# Recognition of a Coat F domain by an antibody Fv

The target, a Coat F domain-containing protein from Bacillales: MDPRLAQLLQMTSLYGTLAKFYEHSDPEKHIYFYKMHVQYEMQLVQMYWALHGHEHGQPESHSWDSHYHG

The starting binder, heavy and light variable domains: VH: QVQLQQPGAELVKPGASVKLSCKASGYTFADHIMHWVKQRPGHGLEWIGEIFPKINLINYNEKIQKKATLTADKSSSTAFMQLSSLTSEDSAVYYCARLEVLSDSNVWGAGTTVTVSS VL: DILLTQSPAILSVSPGERVSFSCRASQSVSNDLHWYQQRTNGSPRLLIKYASTLLSGIPSRFSGSGSGTDFTLSINSVESEDIANYYCQQDDKSPMTFGSGTKLEIK

This is the structural model for those sequences.
Amino acid sequence: MDPRLAQLLQMTSLYGTLAKFYEHSDPEKHIYFYKMHVQYEMQLVQMYWALHGHEHGQPESHSWDSHYHG
Amino acid sequence: QVQLQQPGAELVKPGASVKLSCKASGYTFADHIMHWVKQRPGHGLEWIGEIFPKINLINYNEKIQKKATLTADKSSSTAFMQLSSLTSEDSAVYYCARLEVLSDSNVWGAGTTVTVSS
Amino acid sequence: DILLTQSPAILSVSPGERVSFSCRASQSVSNDLHWYQQRTNGSPRLLIKYASTLLSGIPSRFSGSGSGTDFTLSINSVESEDIANYYCQQDDKSPMTFGSGTKLEIK
Repeated sequence: MDPRLAQLLQMTSLYGTLAKFYEHSDPEKHIYFYKMHVQYEMQLVQMYWALHGHEHGQPESHSWDSHYHG
Repeated sequence: QVQLQQPGAELVKPGASVKLSCKASGYTFADHIMHWVKQRPGHGLEWIGEIFPKINLINYNEKIQKKATLTADKSSSTAFMQLSSLTSEDSAVYYCARLEVLSDSNVWGAGTTVTVSS
Repeated sequence: DILLTQSPAILSVSPGERVSFSCRASQSVSNDLHWYQQRTNGSPRLLIKYASTLLSGIPSRFSGSGSGTDFTLSINSVESEDIANYYCQQDDKSPMTFGSGTKLEIK
């Protein structure tokens, strides 16, 4: 796996976990980590399509993060 | 009462490094994100990065040249920023801050004035 | 990076006048736009959070409005203690960014 893609996967997962951890206990951290999660997720999707997009056609929108806009 | 204590001034030579401290009191240091912000004389504010001491999670501003290395010592409740390879453009006031908005815990240190003398 | 452009660079007004500070973002920041005051030799002080919410302890003569890309801070009757630089700041997207600042002067 491309090291840059691996790093983005790790950071996306970490921030998603942190956002979930604080969801009901610390609104400040929940919102902050959720925003970070969304930004890493967007970079992850963009890099994936830059590395693989011509092999698989047009990118599709993923909904696993689209419900929150804080 | 939340307080962030910073040394007032540092005079350093070009090419050297300096380690700035930010001692926190009045809250559980490890549980809150610490931010660092640069302000050059007569200029605006520039976010350098942040550290979450609980898990040593660090983010830097990727849009500026990396000069800073952030660390935290939980036992002394102190955040540190080391600035390396100093030039005159690094002469600035450097703030540590808690930038929490929902909890109304927006607290700034008094800043450390770094002067890089030629 | 989201660029925050503040205009004008300097506002010069008489005591008791109303003044407005403009902040424009290069892309939408929703309502994640905050206003700071910084007096000479002082640290930044948060005045307004989320575009329009006044912090506890800040005088009611301060107010904020806007969303998306166009934001305004207002002082409805300027006092001498309001001499300062004013900065907008966004934290909708990393890196957080600050505006260029507007200096308020009293004639």

The site is helical. It presents the target's hydrophobic Met11, Leu14 and Leu18, aromatic Tyr15, Tyr32, Phe33 and Tyr40, charged Glu28, Lys29 and Lys35, and polar Gln7, Gln39 and Gln43. Binder residues are marked heavy or light, and numbering is sequential along each chain rather than by an antibody convention.

All structures and outcomes here are computed, not measured. Each round alters the template, the best design so far, which changes only when a variant surpasses it.

## Round 1: heavy Leu57 to Lys and Glu100 to Arg

Here the two replacements lower predicted binding. Heavy Leu57 lies against target Leu14 and Tyr15, and heavy Glu100 against target Glu28. The variant docks differently, with Lys57 on target Phe21 and Arg100 lacking a stable partner, so the charge pair one might expect with Glu28 never appears.

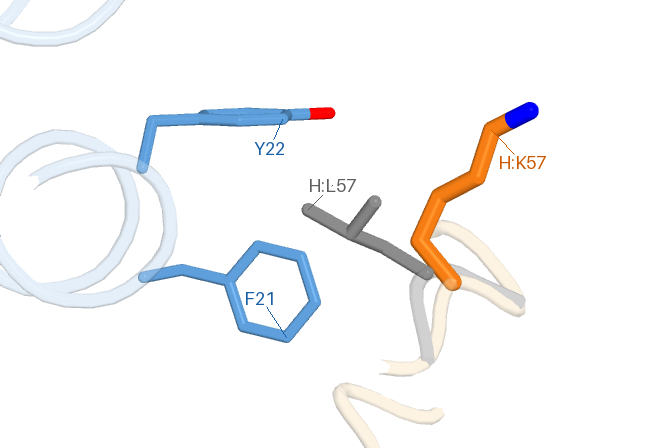
Heavy Leu57 to Lys near target Phe21 and Tyr22, with the old binder laid onto the new pose (old side chain gray, new orange, target blue). Dashes in these pictures mark polar contacts in a single prediction; the text goes by what most predictions agree on, which may be fewer bonds.

## Round 2: heavy Asp31 to Arg, Leu57 to Asp and Leu99 to Ile

In this variant, predicted recognition is far poorer than in the template, and no reliable pose emerges. Heavy Asp31 originally makes a backbone hydrogen bond to target Lys29, while heavy Leu99 only grazes Glu28. Arginine near a lysine and aspartate on a hydrophobic patch are both plausible liabilities.

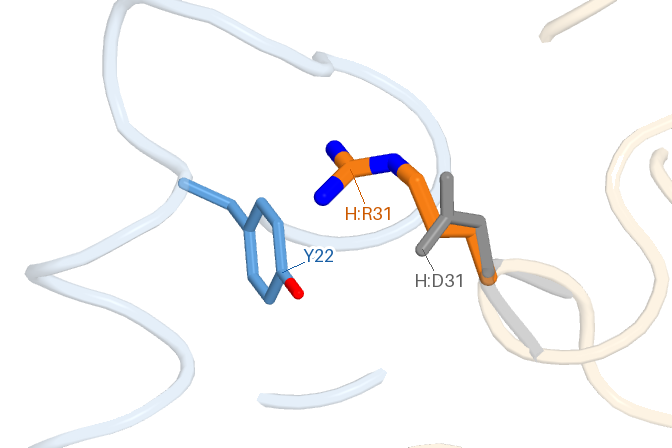
Heavy Asp31 to Arg, laid onto the earlier pose near target Tyr22.

## Round 3: heavy Asp31 to Ile and Glu50 to Lys

The computed affinity, set against the template, comes out far behind. Heavy Glu50 rests on target Tyr32 and hydrogen-bonds to it, and lysine cannot stand in as an acceptor. With no dependable pose, the effect of heavy Ile31 near target Lys29 cannot be separated.

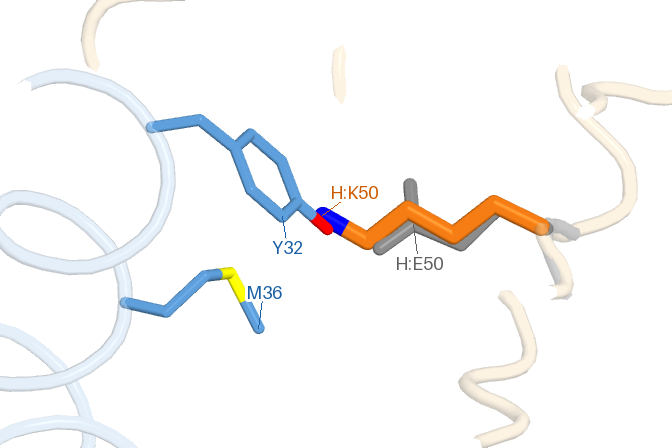
Heavy Glu50 to Lys, laid onto the earlier pose beside target Tyr32 and Met36.

## Round 4: heavy Glu50 to Ile and Leu102 to Tyr

According to the prediction, this pair makes the binder much worse at holding the target, leaving its placement uncertain. Isoleucine cannot supply heavy Glu50's hydrogen bond to target Tyr32. Heavy Leu102 fits against target Pro27 and Glu28, where a tyrosine ring may be too large.

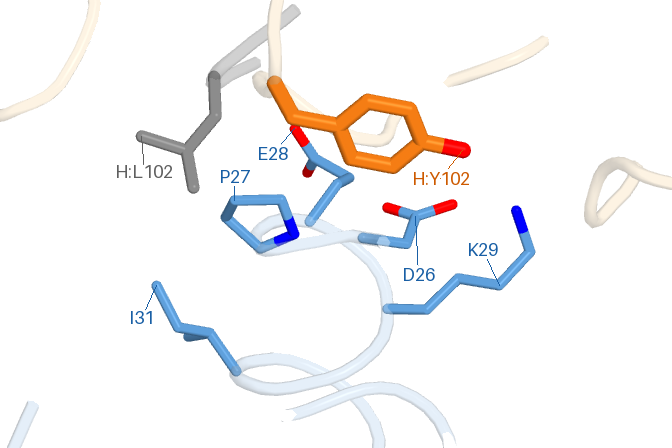
Heavy Leu102 to Tyr, laid onto the earlier pose by target Pro27, Glu28 and Ile31.

## Round 5: heavy Asn56 to Gly, light Ser30 to Thr and Lys93 to Met

For the binder carrying these replacements, modelled association is favored over the template, and all three are carried forward. Heavy 56 and light 30 make no lasting contact before or after. Light Lys93 brushes target Gln39, and Met93 brushes Gln43 and Gln46 as well. Such faint contacts do not explain the gain.

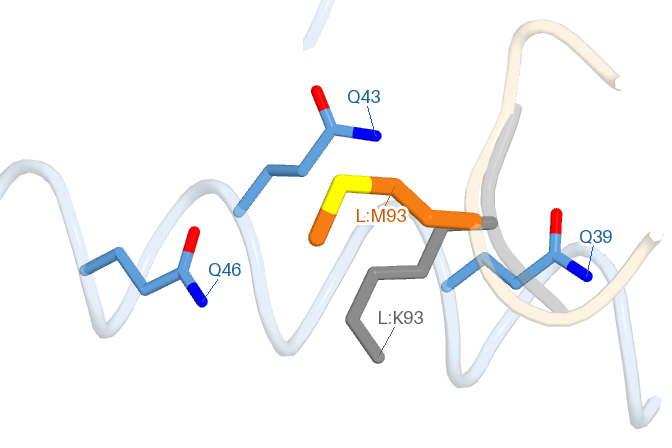
Light Lys93 to Met near target Gln39, Gln43 and Gln46, with the old binder laid onto the new pose.

## Round 6: heavy Ile55 to Arg and Val101 to Ala, light Asp32 to Val

Here the replacements sharply lower predicted binding, and no convincing complex forms. In the template, heavy Ile55 covers target Leu18, heavy Val101 meets Ile31 and Tyr32, and light Asp32 forms a salt bridge with Lys35. Added charge, lost bulk and a missing carboxylate, respectively, could each be costly.

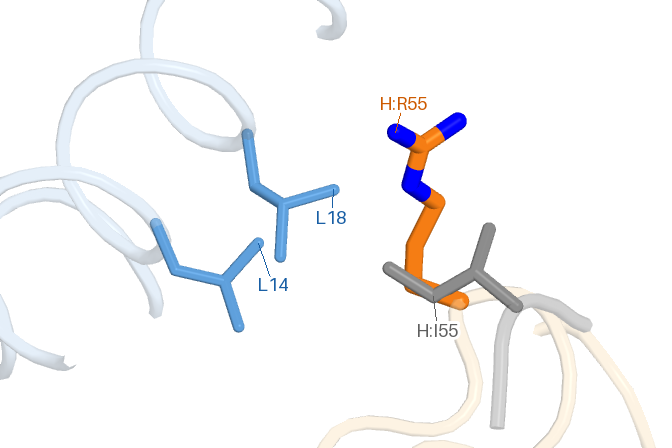
Heavy Ile55 to Arg, laid onto the earlier pose by target Leu14 and Leu18.

## Round 7: heavy Ile33 to Val, light Asn31 to Asp

In this variant, predicted recognition is improved, and it becomes the template. Heavy Val33 keeps isoleucine's contacts with target Tyr32 and Phe33, while heavy Phe52 now also reaches Leu18. The smaller side chain may let the surfaces settle closer, although light Asp31, which like the asparagine has no steady partner, could contribute indirectly.

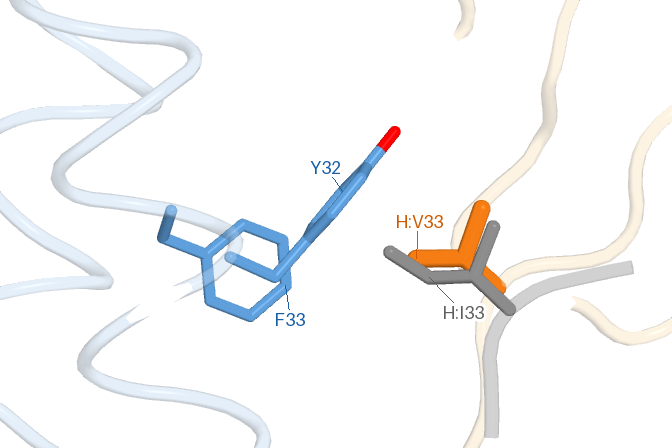
Heavy Ile33 to Val against target Tyr32 and Phe33.

## Round 8: heavy Asp31 to Ser and Glu100 to Lys, light Asp92 to Tyr

The computed affinity comes out about even, so the template stays. Heavy Ser31 and light Tyr92 preserve the backbone hydrogen bonds to target Lys29 and Gln39. Tyr92 adds contact with target Met42, heavy Glu62 reaches Gln7, and heavy Lys100 removes the like-charge pairing with Glu28. These apparent benefits bring no net gain.

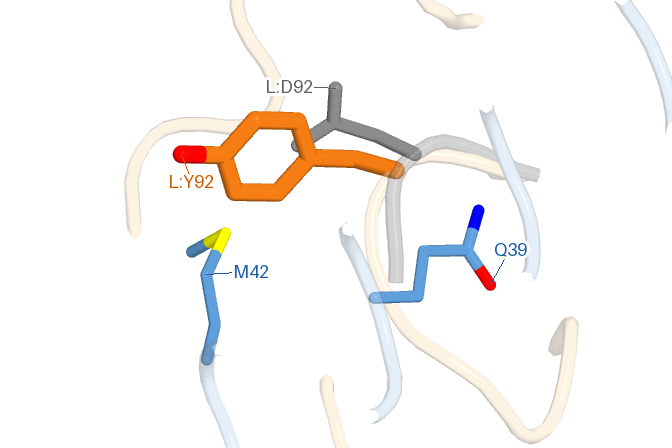
Light Asp92 to Tyr beside target Gln39 and Met42.

## Round 9: heavy Asn59 to Asp, light Asp92 to Ile

According to the prediction, these replacements make the binder much worse at holding the target. Heavy Asn59 hydrogen-bonds to target Gln7, Tyr15 and Tyr40; aspartate keeps the tyrosines but loses Gln7, perhaps because it cannot donate. Light Ile92 loses the backbone bond to target Gln39. Heavy Val33 and Val101 also slip off Tyr32, despite some new light-chain packing.

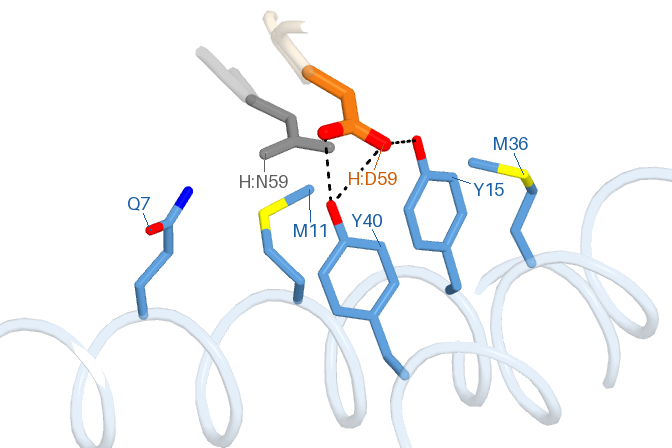
Heavy Asn59 to Asp among target Gln7, Met11, Tyr15 and Tyr40.

## Round 10: heavy Phe52 to Leu and Leu57 to Gly, light Ser94 to Pro

For this binder, modelled association is strongly disfavored relative to the template, with no trustworthy pose. Heavy Phe52 spans target Leu18, Tyr22, Lys29 and Phe33, and shrinking it along with Leu57 probably uncovers hydrophobic surface. Light Ser94 hydrogen-bonds to target Tyr40 and, through backbone, to Gln39 and Gln43; proline has neither its hydroxyl nor its amide hydrogen.

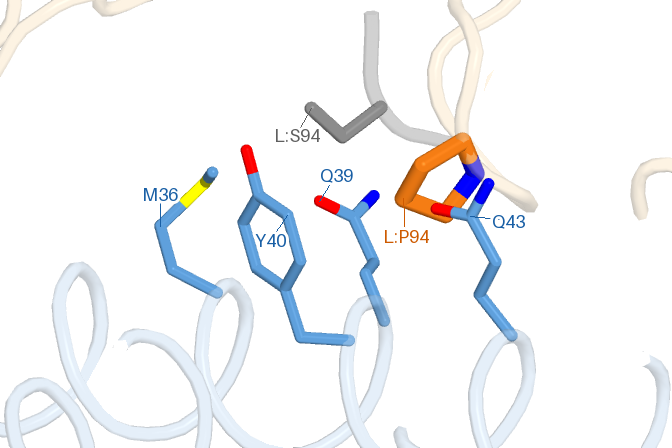
Light Ser94 to Pro near target Gln39, Tyr40 and Gln43.

## Round 11: heavy Glu100 to Ser, light Asp32 to Gly and Ser94 to Asp

Here the replacements greatly lower predicted binding. Light Gly32 gives up the salt bridge to target Lys35, and light Asp91 loses its backbone bond to that lysine. Light Asp94 holds target Gln39 and Tyr40 but not Gln43, while heavy Ser100 scarcely reaches Glu28. The loosened grip on Lys35 is one likely cause.

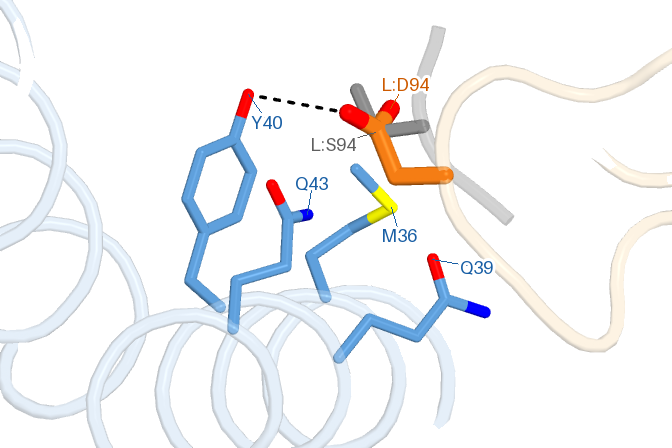
Light Ser94 to Asp among target Met36, Gln39, Tyr40 and Gln43.

## Round 12: heavy Phe52 to Tyr and Leu57 to Glu, light Tyr50 to Phe

In this variant, predicted recognition is far poorer, and the docking is unresolved. Both heavy replacements add polarity where the template presses on target Leu14, Tyr15, Leu18 and Phe33, which may carry a desolvation cost. Light Tyr50 has only marginal contact with target Lys35 to lose.

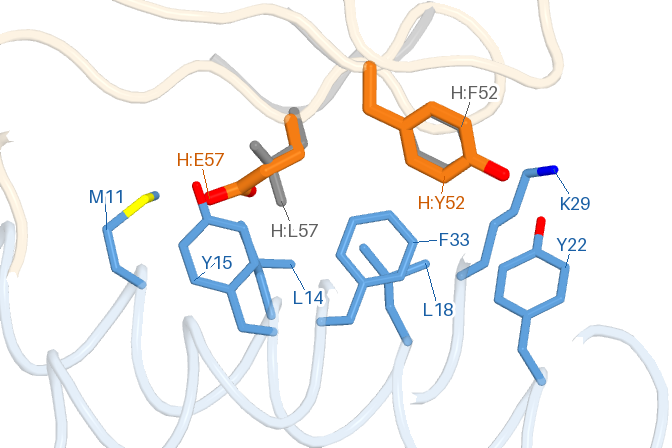
Heavy Phe52 to Tyr and Leu57 to Glu, laid onto the earlier pose by target Leu14, Tyr15, Leu18 and Phe33.

## Round 13: heavy Val33 to Leu and Asn59 to Phe

The computed affinity comes out far behind the template's, without a credible pose. Phenylalanine cannot make heavy Asn59's side-chain hydrogen bonds, and leucine may crowd target Tyr32 and Phe33 where valine fits.

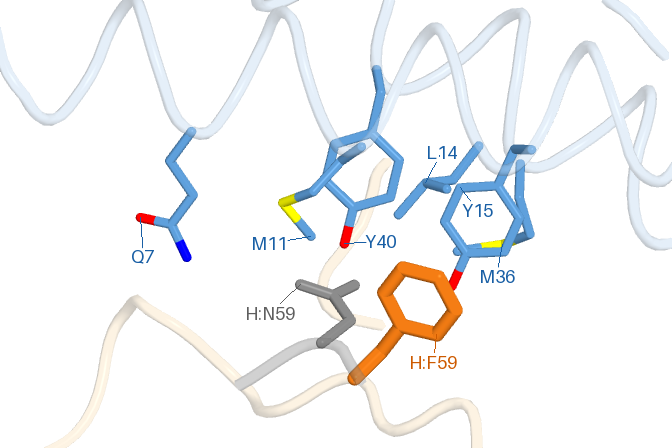
Heavy Asn59 to Phe near target Gln7, Met11, Tyr15 and Tyr40.

## Round 14: heavy Asp31 to Gln, light Asp91 to Gly

According to the prediction, this pair leaves the binder much worse at holding the target. Both positions keep their backbone hydrogen bonds, but light Gly91 lacks the aspartate's salt bridge and packing with target Lys35. Heavy Val101 also lets go of target Glu28, Ile31 and Tyr32, suggesting a disturbance that spreads across the interface.

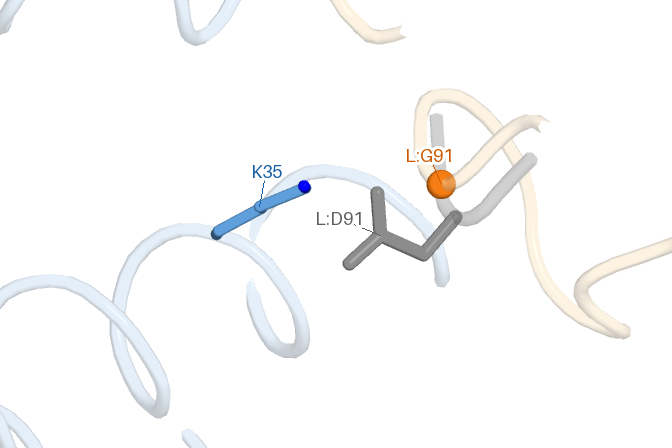
Light Asp91 to Gly beside target Lys35.

## Round 15: heavy Asp31 to Ile, Asn59 to Asp and Ser103 to Thr

For this binder, modelled association is strongly disfavored, and its position on the target is unsettled. Heavy Asp31 and Ser103 make backbone bonds to target Lys29 and Glu28, which branched side chains might distort. Heavy Asp59 again removes a donor near target Gln7.

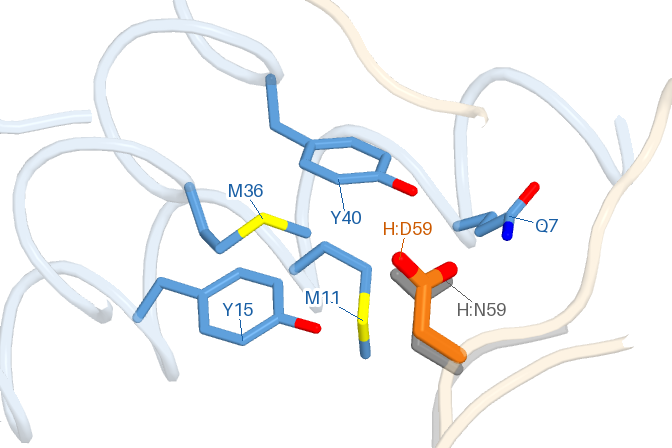
Heavy Asn59 to Asp, laid onto the earlier pose among target Gln7, Tyr15 and Tyr40.

## Round 16: heavy His35 to Leu, light Tyr50 to Phe and Met93 to Tyr

Here the replacements lower predicted binding. Heavy His35 rests against target Tyr32, which leucine hardly reaches. Light Phe50 moves from the edge of target Lys35 onto Trp64, light Tyr93 remains peripheral, and light Asp91 loses its backbone bond to Lys35. New contacts with target Ser63 and Trp64 apparently fail to compensate.

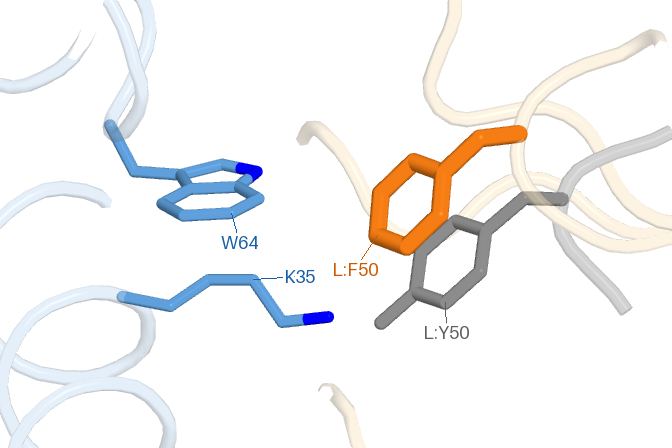
Light Tyr50 to Phe near target Lys35 and Trp64.

## Round 17: heavy Leu102 to Val, light Asp92 to Lys

In this variant, predicted recognition is poorer than in the template. The shorter heavy Val102 still touches target Glu28 but loses Pro27, Ile31 and the backbone bond to Glu28; neighboring Val101 and Ser103 also shed contacts. Light Lys92 keeps its bond to target Gln39 and gains a salt bridge to Asp65, seemingly too little in exchange.

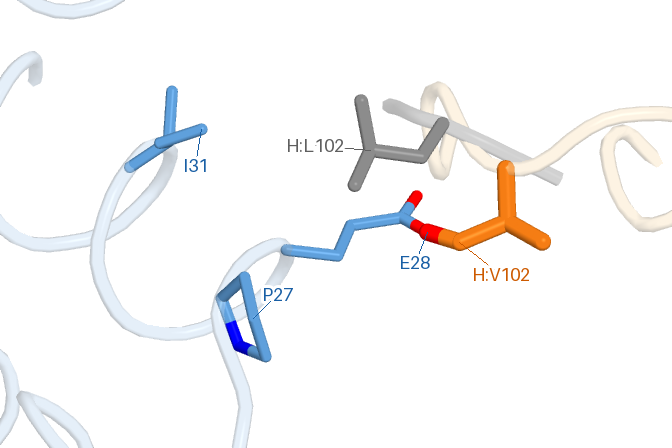
Heavy Leu102 to Val by target Pro27, Glu28 and Ile31.

## The resulting design

The best design is the round 7 template, predicted to bind far better than the start and with a confidently modelled interface. It carries heavy Val33 and Gly56 with light Thr30, Asp31 and Met93.

Its sequence: VH: QVQLQQPGAELVKPGASVKLSCKASGYTFADHVMHWVKQRPGHGLEWIGEIFPKIGLINYNEKIQKKATLTADKSSSTAFMQLSSLTSEDSAVYYCARLEVLSDSNVWGAGTTVTVSS VL: DILLTQSPAILSVSPGERVSFSCRASQSVTDDLHWYQQRTNGSPRLLIKYASTLLSGIPSRFSGSGSGTDFTLSINSVESEDIANYYCQQDDMSPMTFGSGTKLEIK

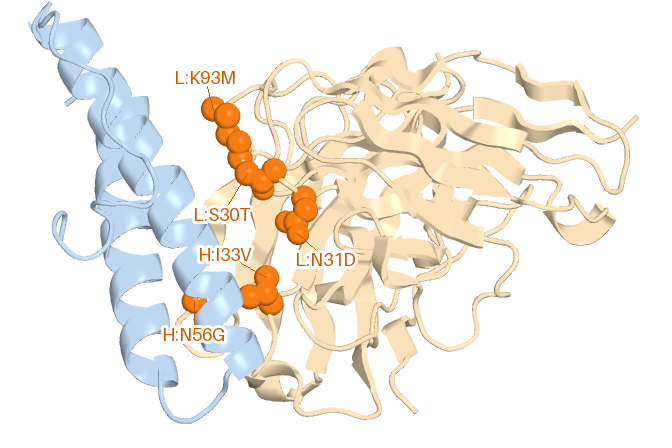
The whole final complex, target pale blue and binder pale orange, with side chains that differ from the start as orange spheres.

## What the target asks of a binder

Because replacements always come in groups, each positional preference is an inference. The predictions favor nonpolar side chains at heavy 52, 55 and 57 over target Leu14, Tyr15, Leu18 and Phe33. Around target Tyr32 they favor compact heavy Val33, His35 and the acceptor Glu50. Heavy Val101, Leu102 and Ser103 hold target Glu28 through backbone bonds, with leucine reaching Pro27 and Ile31.

Among the polar contacts, the predictions favor aspartates at light 32 and 91 for target Lys35, an amide at heavy 59 for Gln7, Tyr15 and Tyr40, and serine at light 94 for Gln39, Tyr40 and Gln43. They disfavor charge on the hydrophobic patch, removal of the acids flanking Lys35, and trading central contacts for peripheral ones. The predicted gains come from modest replacements that leave this core in place.